# A minibinder on the ATP synthase delta/epsilon N-terminal domain

The starting design is a 92-residue minibinder that lays two helices and a short strand against the strands of its target, a bacterial protein containing the N-terminal domain of the ATP synthase F1 delta/epsilon subunit.

Target sequence: MTKERNEQLNVSVFWSPTIAQSGFSGEAAAVSSENKMGKFDILPEHTNFITLISNKLTIHTIDKKKKIEYSFKRGVLEVSENLVKVFLGI

Starting design: SLEARKARIRRLFEILIVSVFAEAEKALAEAEANPESKETDDEIVERVFQEELKRVAKESGEKIYQRMAEQFEKEEGMFSFDFEKDEDYNNQ

Modelled complex:
């Protein structure tokens, strides 16, 4: 089924305008981070939610050979269907 | 239309986040400069987020933002929120 080829996350990472760092835009198999309840993973077709995040964001690439990591104090993560928006640098 | 209203509500969220970045940076700098400040950095950021949610709720008139502010307060600075499950977001 073509549905399996569309089971991926679309991730956008934005930094605060005052921070001179490059963001991200691309596909991922999963996204991991941490909030007040602990560490969590986001997979395709998960529950929509918004949460404050801290410490680290890990983007797991589709081929799963690489991880893209960002370190920060605080951010906001929003999940809507397969779209993950991350706002870093609070 | 319903879709136009949904788009406006989602744009308000993006504006809120940008505002939180700016206000939090300002509040953190003010606290660092004031030796009598007793809030932790996390408390400051949570307070700013709460204040901005309330401001957006008041200025926009969108009850969804008032509910976000209430949930944020009840969950002590963490909130799980789903736009698609909100009744006002899905109705005119």
């Amino acid at each position: 089924m073509t549905k399996e080829r569309n089971e991926q996350l679309n991730v956008s990472v934005f930094w605060s305008p005052t921070i001179a760092q490059s963001g991200f835009s691309g596909e991922a198999a999963a996204v991991s981070s941490e909030n007040k309840m602990g560490k969590f993973d986001i997979l395709p077709e998960h529950t929509n939610f918004i949460t404050l995040i801290s410490n680290k964001l890990t983007i797991h690439t589709i081929d799963k050979k690489k991880k893209i990591e960002y370190s920060f104090k605080r951010g906001v993560l929003e999940v809507s269907e397969n779209l993950v928006k991350v706002f870093l640098g609070i | 239309s319903l879709e136009a209203r949904k788009a406006r509500i989602r744009r308000l969220f993006e504006i809120l986040i940008v505002s939180v970045f700016a206000e939090a940076e300002k509040a953190l700098a003010e606290a660092e400069a004031n030796p009598e400040s007793k809030e932790t950095d996390d408390e400051i950021v949570e307070r700013v987020f709460q204040e901005e949610l309330k401001r957006v709720a008041k200025e926009s008139g969108e009850k969804i933002y008032q509910r976000m502010a209430e949930q944020f307060e009840k969950e002590e600075g963490m909130f799980s929120f789903d736009f698609e499950k909100d009744e006002d977001y899905n109705n005119q």

Binder helix 1 sets Phe13, Ile17 and Phe21 on a hydrophobic surface that includes target Ile50, Val76, Phe87 and Ile90. Helix 2 covers target Leu52 and pairs acidic side chains with target Lys36 and Arg74, while the binder's strand runs beside target Ile50. All structures and binding outcomes here are computed predictions, not measurements.

Each round edits the parent, meaning the best design so far, and its edits carry forward only if they improve on it.

## Helix 2 and the target's basic edge

Round 1 combines L28K, D41E and E76P. In the binder, Leu28 has no steady target contact, Asp41 grazes target Arg74, and Glu76 makes a backbone hydrogen bond to target Lys36. The trio appears to boost predicted binding greatly and becomes the parent.

Glu41 now forms salt bridges with target Lys73 and Arg74, Lys28 hydrogen-bonds to the backbone of target Ile90 despite lying near the like charge of Arg74, and Pro76 brushes target Leu52. Glutamate's longer reach may help, but no edit can be credited alone.

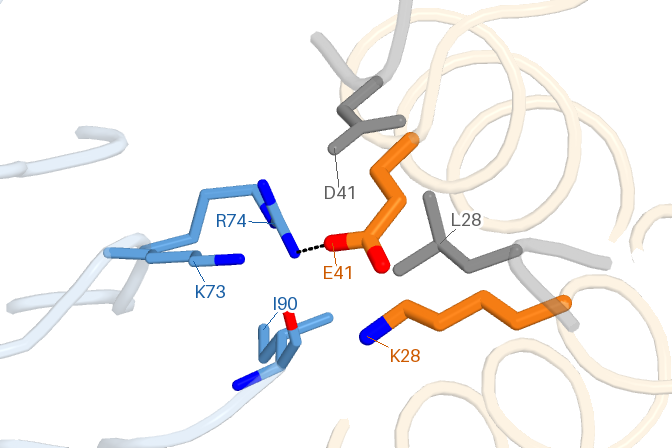
D41E and L28K beside target Lys73, Arg74 and Ile90, with old side chains gray, new ones orange and target residues blue. Throughout, dashed lines are the polar contacts of just the one model drawn; the discussion ignores those that don't recur across predictions.

For round 2, consider E46A, at a helix 2 glutamate that pairs with target Lys36. Relative to the parent, predicted affinity is lowered. Ala46 makes no steady contact, and binder Phe49 comes off target Val76. Alanine probably gives up the salt bridge while offering too little bulk in exchange.

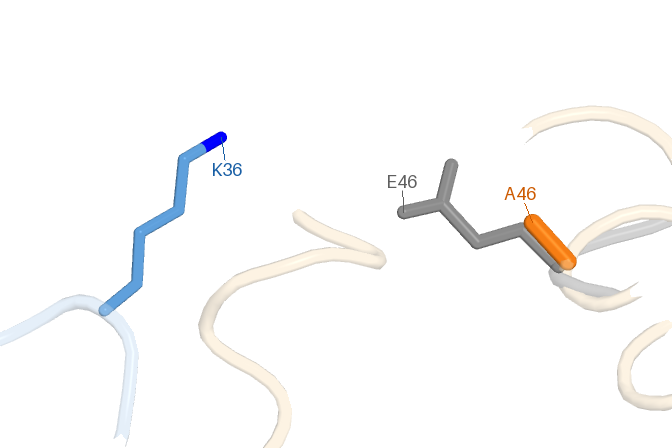
E46A beside target Lys36.

Round 3 makes E41R, F49N and F79W. Binder Glu41 pairs with target Lys73 and Arg74, binder Phe49 covers target Leu52 and Val76, and binder Phe79 contacts target Ile50 and Thr51. The variant is predicted to associate far less readily than the parent. No reliable bound structure emerges, so charge repulsion, lost hydrophobic packing and crowding are only possible explanations.

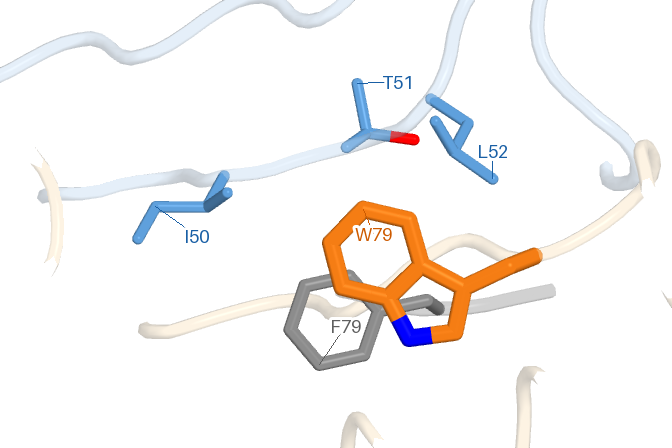
F79W with target Ile50, Thr51 and Leu52.

Round 4 makes E25R, E41F and D82N. Glu41 holds its two salt bridges in the parent, whereas Glu25 only skims target Thr18 and Gly89, and Asp82 the stretch around target Asn48. The set appears to compromise predicted binding severely. The binder cannot be placed with confidence, and removing three acids at once leaves the cause unresolved.

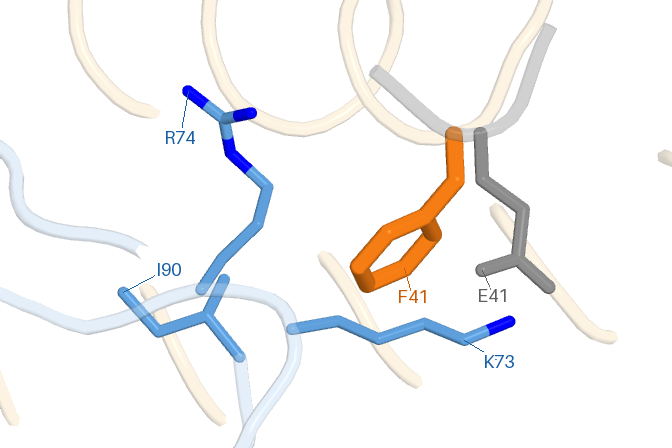
E41F with target Lys73, Arg74 and Ile90.

## Around target Leu52

In round 5, consider G77W, at a binder loop glycine lightly touching target Lys36. Predicted affinity is about level with the parent's. Trp77 spreads over target Asn35, Lys36, Met37 and Leu52, with backbone hydrogen bonds to target Thr51 and Leu52. Meanwhile, binder Arg10 trades target Glu78 for Glu81, so rearrangement elsewhere may offset the added contact.

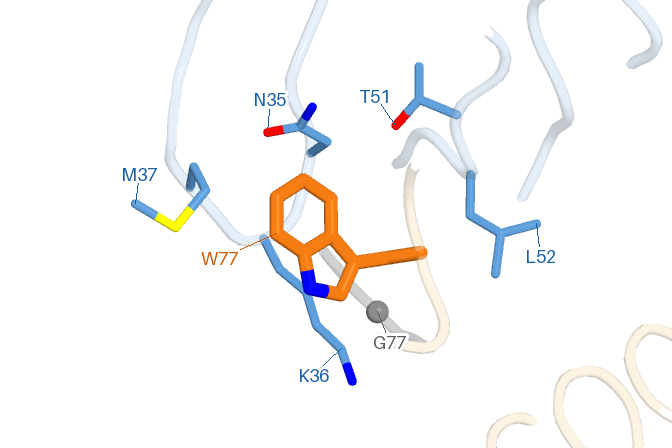
G77W with target Asn35, Lys36, Met37, Thr51 and Leu52, the old binder overlaid on the new pose.

Round 6 combines E14H, E25N and P76L. Binder Glu14 forms a salt bridge with target Lys85, while Glu25 and Pro76 make only glancing contacts. The variant is expected to associate about as readily as the parent. The binder shifts, His14 and Asn25 make no steady contact, and Leu76 rests on target Lys36 and Met37. The Lys85 bridge seems replaceable.

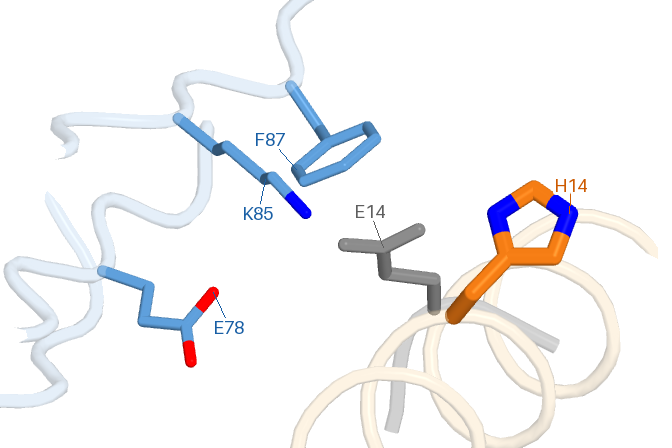
E14H near target Glu78, Lys85 and Phe87.

Round 7 tests F72I, at a helix 3 ring that lies against target Leu52. The edit appears to weaken predicted binding. Ile72 has no steady target contact, and binder Val20 and Phe49 lose target Ile90 and Val76, respectively. The shorter, branched side chain probably cannot span the same gap or support the surrounding packing.

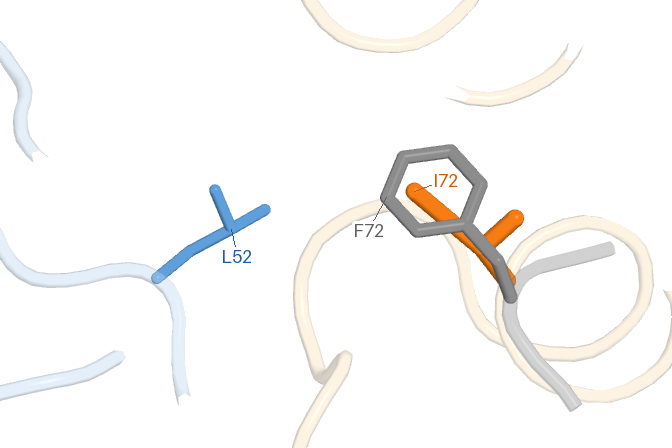
F72I beside target Leu52.

## The helices over the target's strands

For round 8, consider V20H, V45F and M78E. Both binder valines touch target Ile90, Val45 also meets target Arg74, and Met78 lies on target Lys36 and Met37. Modelled affinity falls below the parent's.

His20 makes no steady contact, Phe45 keeps only Arg74, and the new glutamate keeps only Met37. Binder Phe21 also leaves Ile90, so uncovering that target residue is a plausible shared cost.

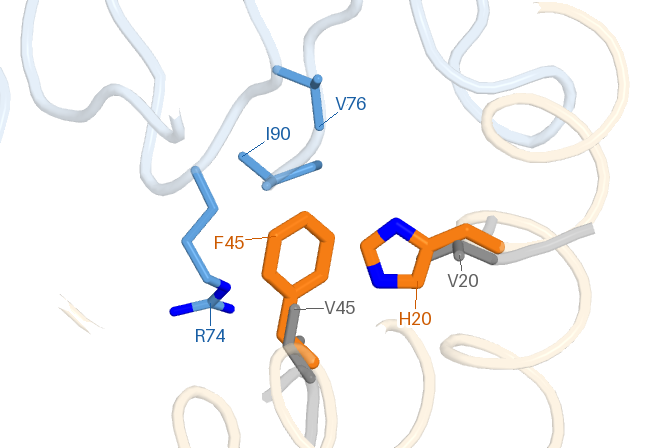
V45F and V20H with target Arg74, Val76 and Ile90.

Round 9 makes F13N in helix 1, where the ring contacts target Ile50, Val76 and Glu78. The variant is predicted to associate more readily than the parent and replaces it.

Asn13 still meets Ile50 and Glu78 and now hydrogen-bonds to the latter. The binder resettles, bringing its Ala24 onto target Ile90 and its Val45 onto target Leu52. An amide likely suits the neighboring carboxylate better than a nonpolar ring does.

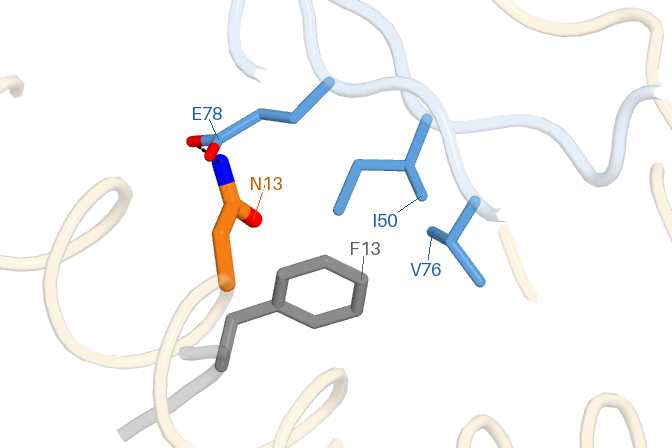
F13N with target Ile50, Val76 and Glu78.

Round 10 pairs K28E with F81N. Binder Lys28 hydrogen-bonds to the backbone of target Ile90, and binder Phe81 holds target Asn48 through packing and backbone hydrogen bonds. The pair appears to compromise predicted binding. In a shifted pose, Glu28 gains a salt bridge with target Arg74, but Asn81 has no steady contact. The new charge pair apparently cannot repay the lost anchors.

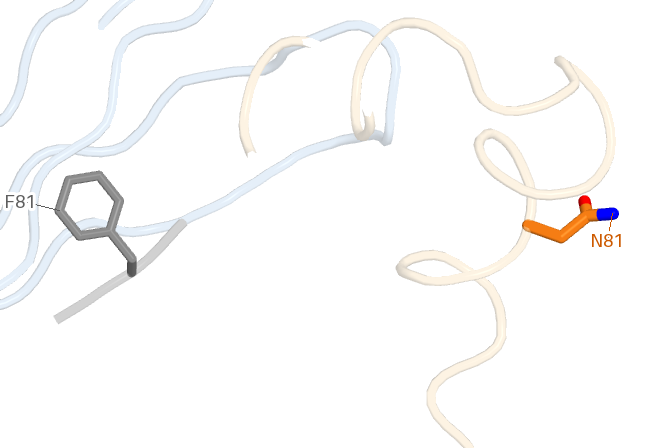
F81N with the old binder overlaid on the new pose and no target residue near enough to draw.

## Facing target Arg74 and Lys36

In round 11, consider V45Y with S80L. Binder Val45 sits among target Leu52, Arg74 and Ile90, and binder Ser80 touches target Phe49. Relative to the parent, predicted affinity is sharply lowered.

Both new residues keep those partners, but binder Ala24 and Lys28 lose their hold on target Ile90. Bulk at position 45 may push helix 1 away, echoing round 8, although neither round isolates that edit.

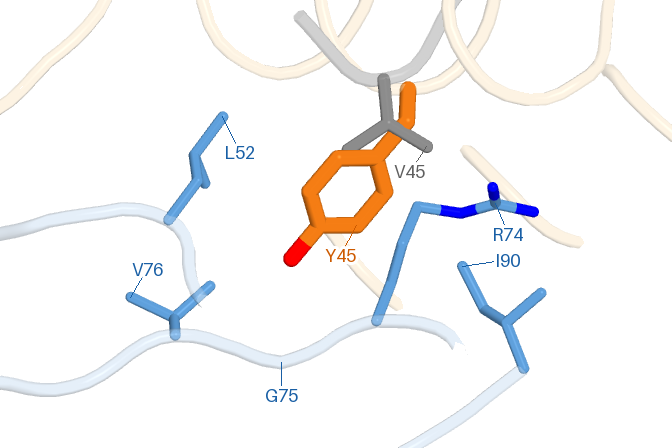
V45Y among target Leu52, Arg74, Gly75, Val76 and Ile90.

Round 12 tests E41M, at a glutamate whose salt bridge in this parent is with target Arg74. The variant is predicted to associate about as readily as the parent. Met41 only grazes Arg74, so this bridge seems dispensable here, perhaps because binder Asp42 offers another acid nearby.

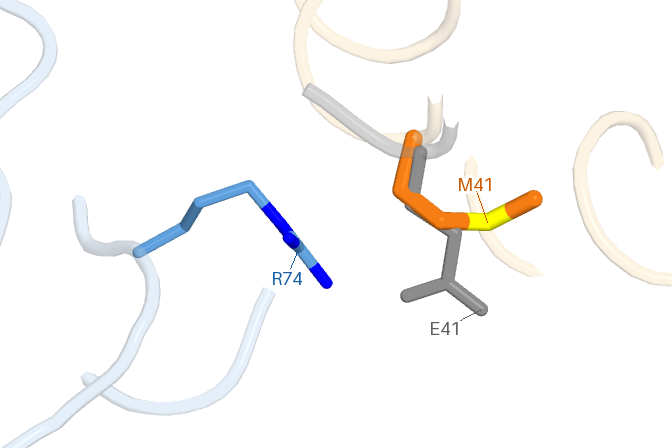
E41M beside target Arg74.

Round 13 makes V45E, at the valine lying between target Leu52, Arg74 and Ile90. The edit appears to reduce predicted binding. Glu45 forms a salt bridge with Arg74 and keeps Ile90 but loses Leu52. Placing a charge in this partly hydrophobic site probably costs more than the pairing returns.

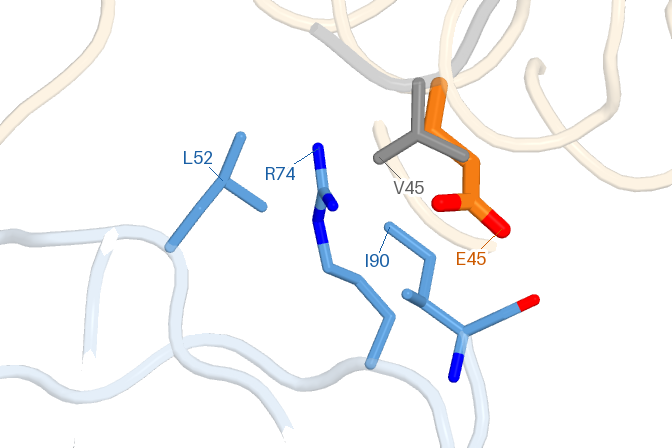
V45E with target Leu52, Arg74 and Ile90.

For round 14, consider V18M with E46L. Binder Val18 has no steady target contact, and Glu46 lies against target Lys36 in a salt bridge. Predicted affinity is raised, and both edits enter the parent.

Met18 stays off the target and Leu46 just brushes target Leu52, while binder Lys6 and Arg10 gain salt bridges with target Glu81. Leucine may supply bulk that alanine lacked in round 2, but the edited residues' own contacts do not explain the gain.

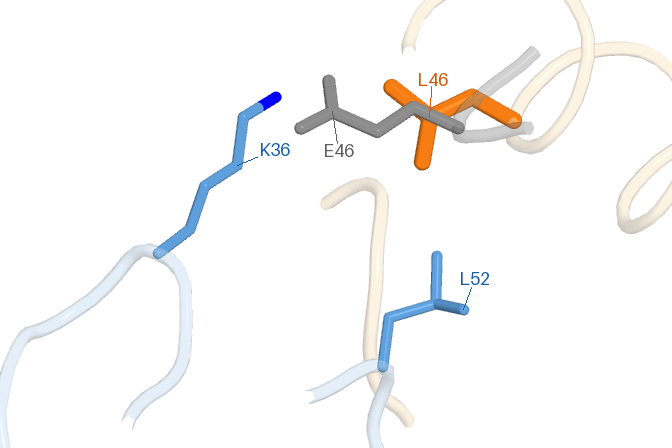
E46L with target Lys36 and Leu52.

## Polar contacts along both helices

Round 15 makes E14N, at a glutamate that now only skims target Lys85. The variant is expected to associate about as readily as the parent. Asn14 hydrogen-bonds to Lys85, but such a bond may do little more than replace one with water.

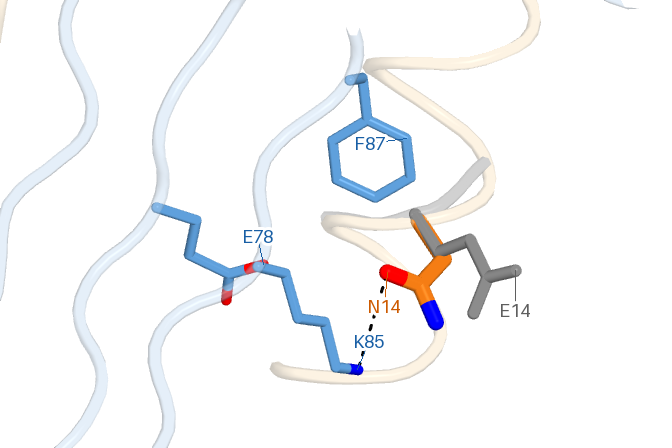
E14N near target Glu78, Lys85 and Phe87.

Round 16 combines N13L, Q50F and S80M. Binder Asn13 touches target Ile50 and hydrogen-bonds to target Glu78, binder Gln50 has no steady contact, and binder Ser80 grazes target Asn48 and Phe49. Together the edits appear to compromise predicted binding.

Leu13 keeps the packing without the hydrogen bond, Phe50 stays off the target, and Met80 meets target Phe49 and Thr51. Losing the bond is a likely cost given round 9, though the other edits may contribute.

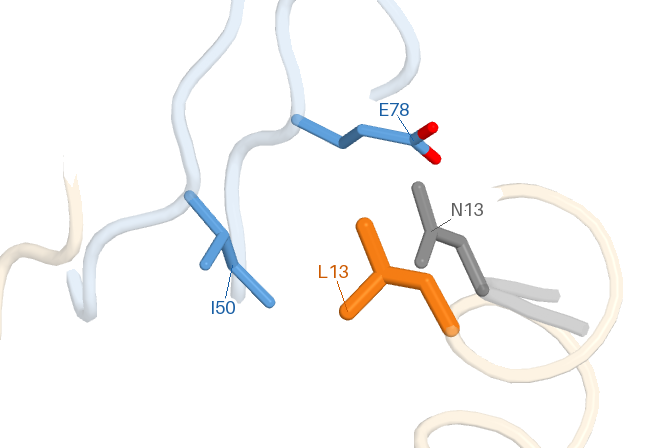
N13L with target Ile50 and Glu78.

In round 17, consider E41D with D42Q. Both binder acids pair with target Arg74, and Glu41 also reaches target Lys73. Predicted affinity is essentially unchanged. Asp41 retains the Arg74 bridge, while Gln42 lightly touches target Leu52 and Arg74. As in round 12, one acid here seems sufficient.

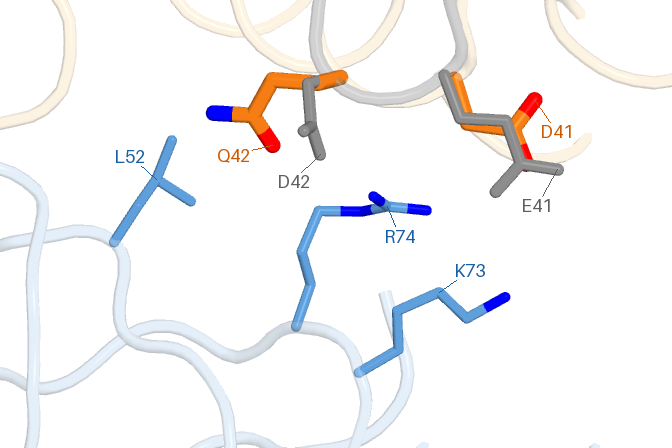
E41D and D42Q with target Leu52, Lys73 and Arg74.

## The whole interface

The best design is the round 14 variant, which carries F13N, V18M, L28K, D41E, E46L and E76P. Its predicted binding is far better than the starting design's, and its interface is modelled with confidence.

Final design: SLEARKARIRRLNEILIMSVFAEAEKAKAEAEANPESKETEDEIVLRVFQEELKRVAKESGEKIYQRMAEQFEKEPGMFSFDFEKDEDYNNQ

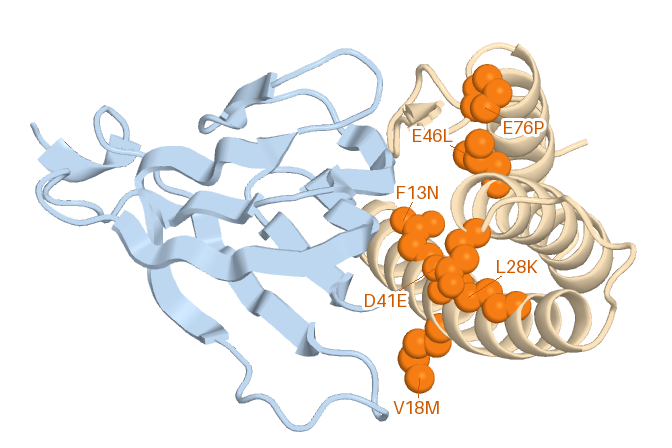
The final complex, with the target pale blue, the binder pale orange and side chains that differ from the start as orange spheres.

The predictions favor a hydrophobic center, with binder Ile17, Phe21, Val45 and Phe49 covering target Leu52, Val76, Phe87 and Ile90, although positions 17 and 21 are never varied. They prefer compact valine at binder position 45 and phenylalanine over isoleucine at 72. Alongside, binder Gly77, Phe79 and Phe81 pair their backbones with the target strand from Asn48 to Leu52.

Around that center, they favor a small hydrogen-bonding amide at binder position 13 facing target Glu78, and are compatible with a single acid at 41 or 42 facing target Arg74. The best model also has basic residues at binder positions 6 and 10 for target Glu81, lysine at 28 for the backbone of target Ile90, and leucine at 46. Binder position 14 tolerates the polar replacements tried.

The predictions disfavor an acid at binder position 45 and alanine at 46. On the weaker evidence of combined edits, they also disfavor aromatic bulk at 45 and asparagine in place of binder Phe49 or Phe81. On this target, a new salt bridge is not expected to make up for lost packing around Leu52 and Ile90.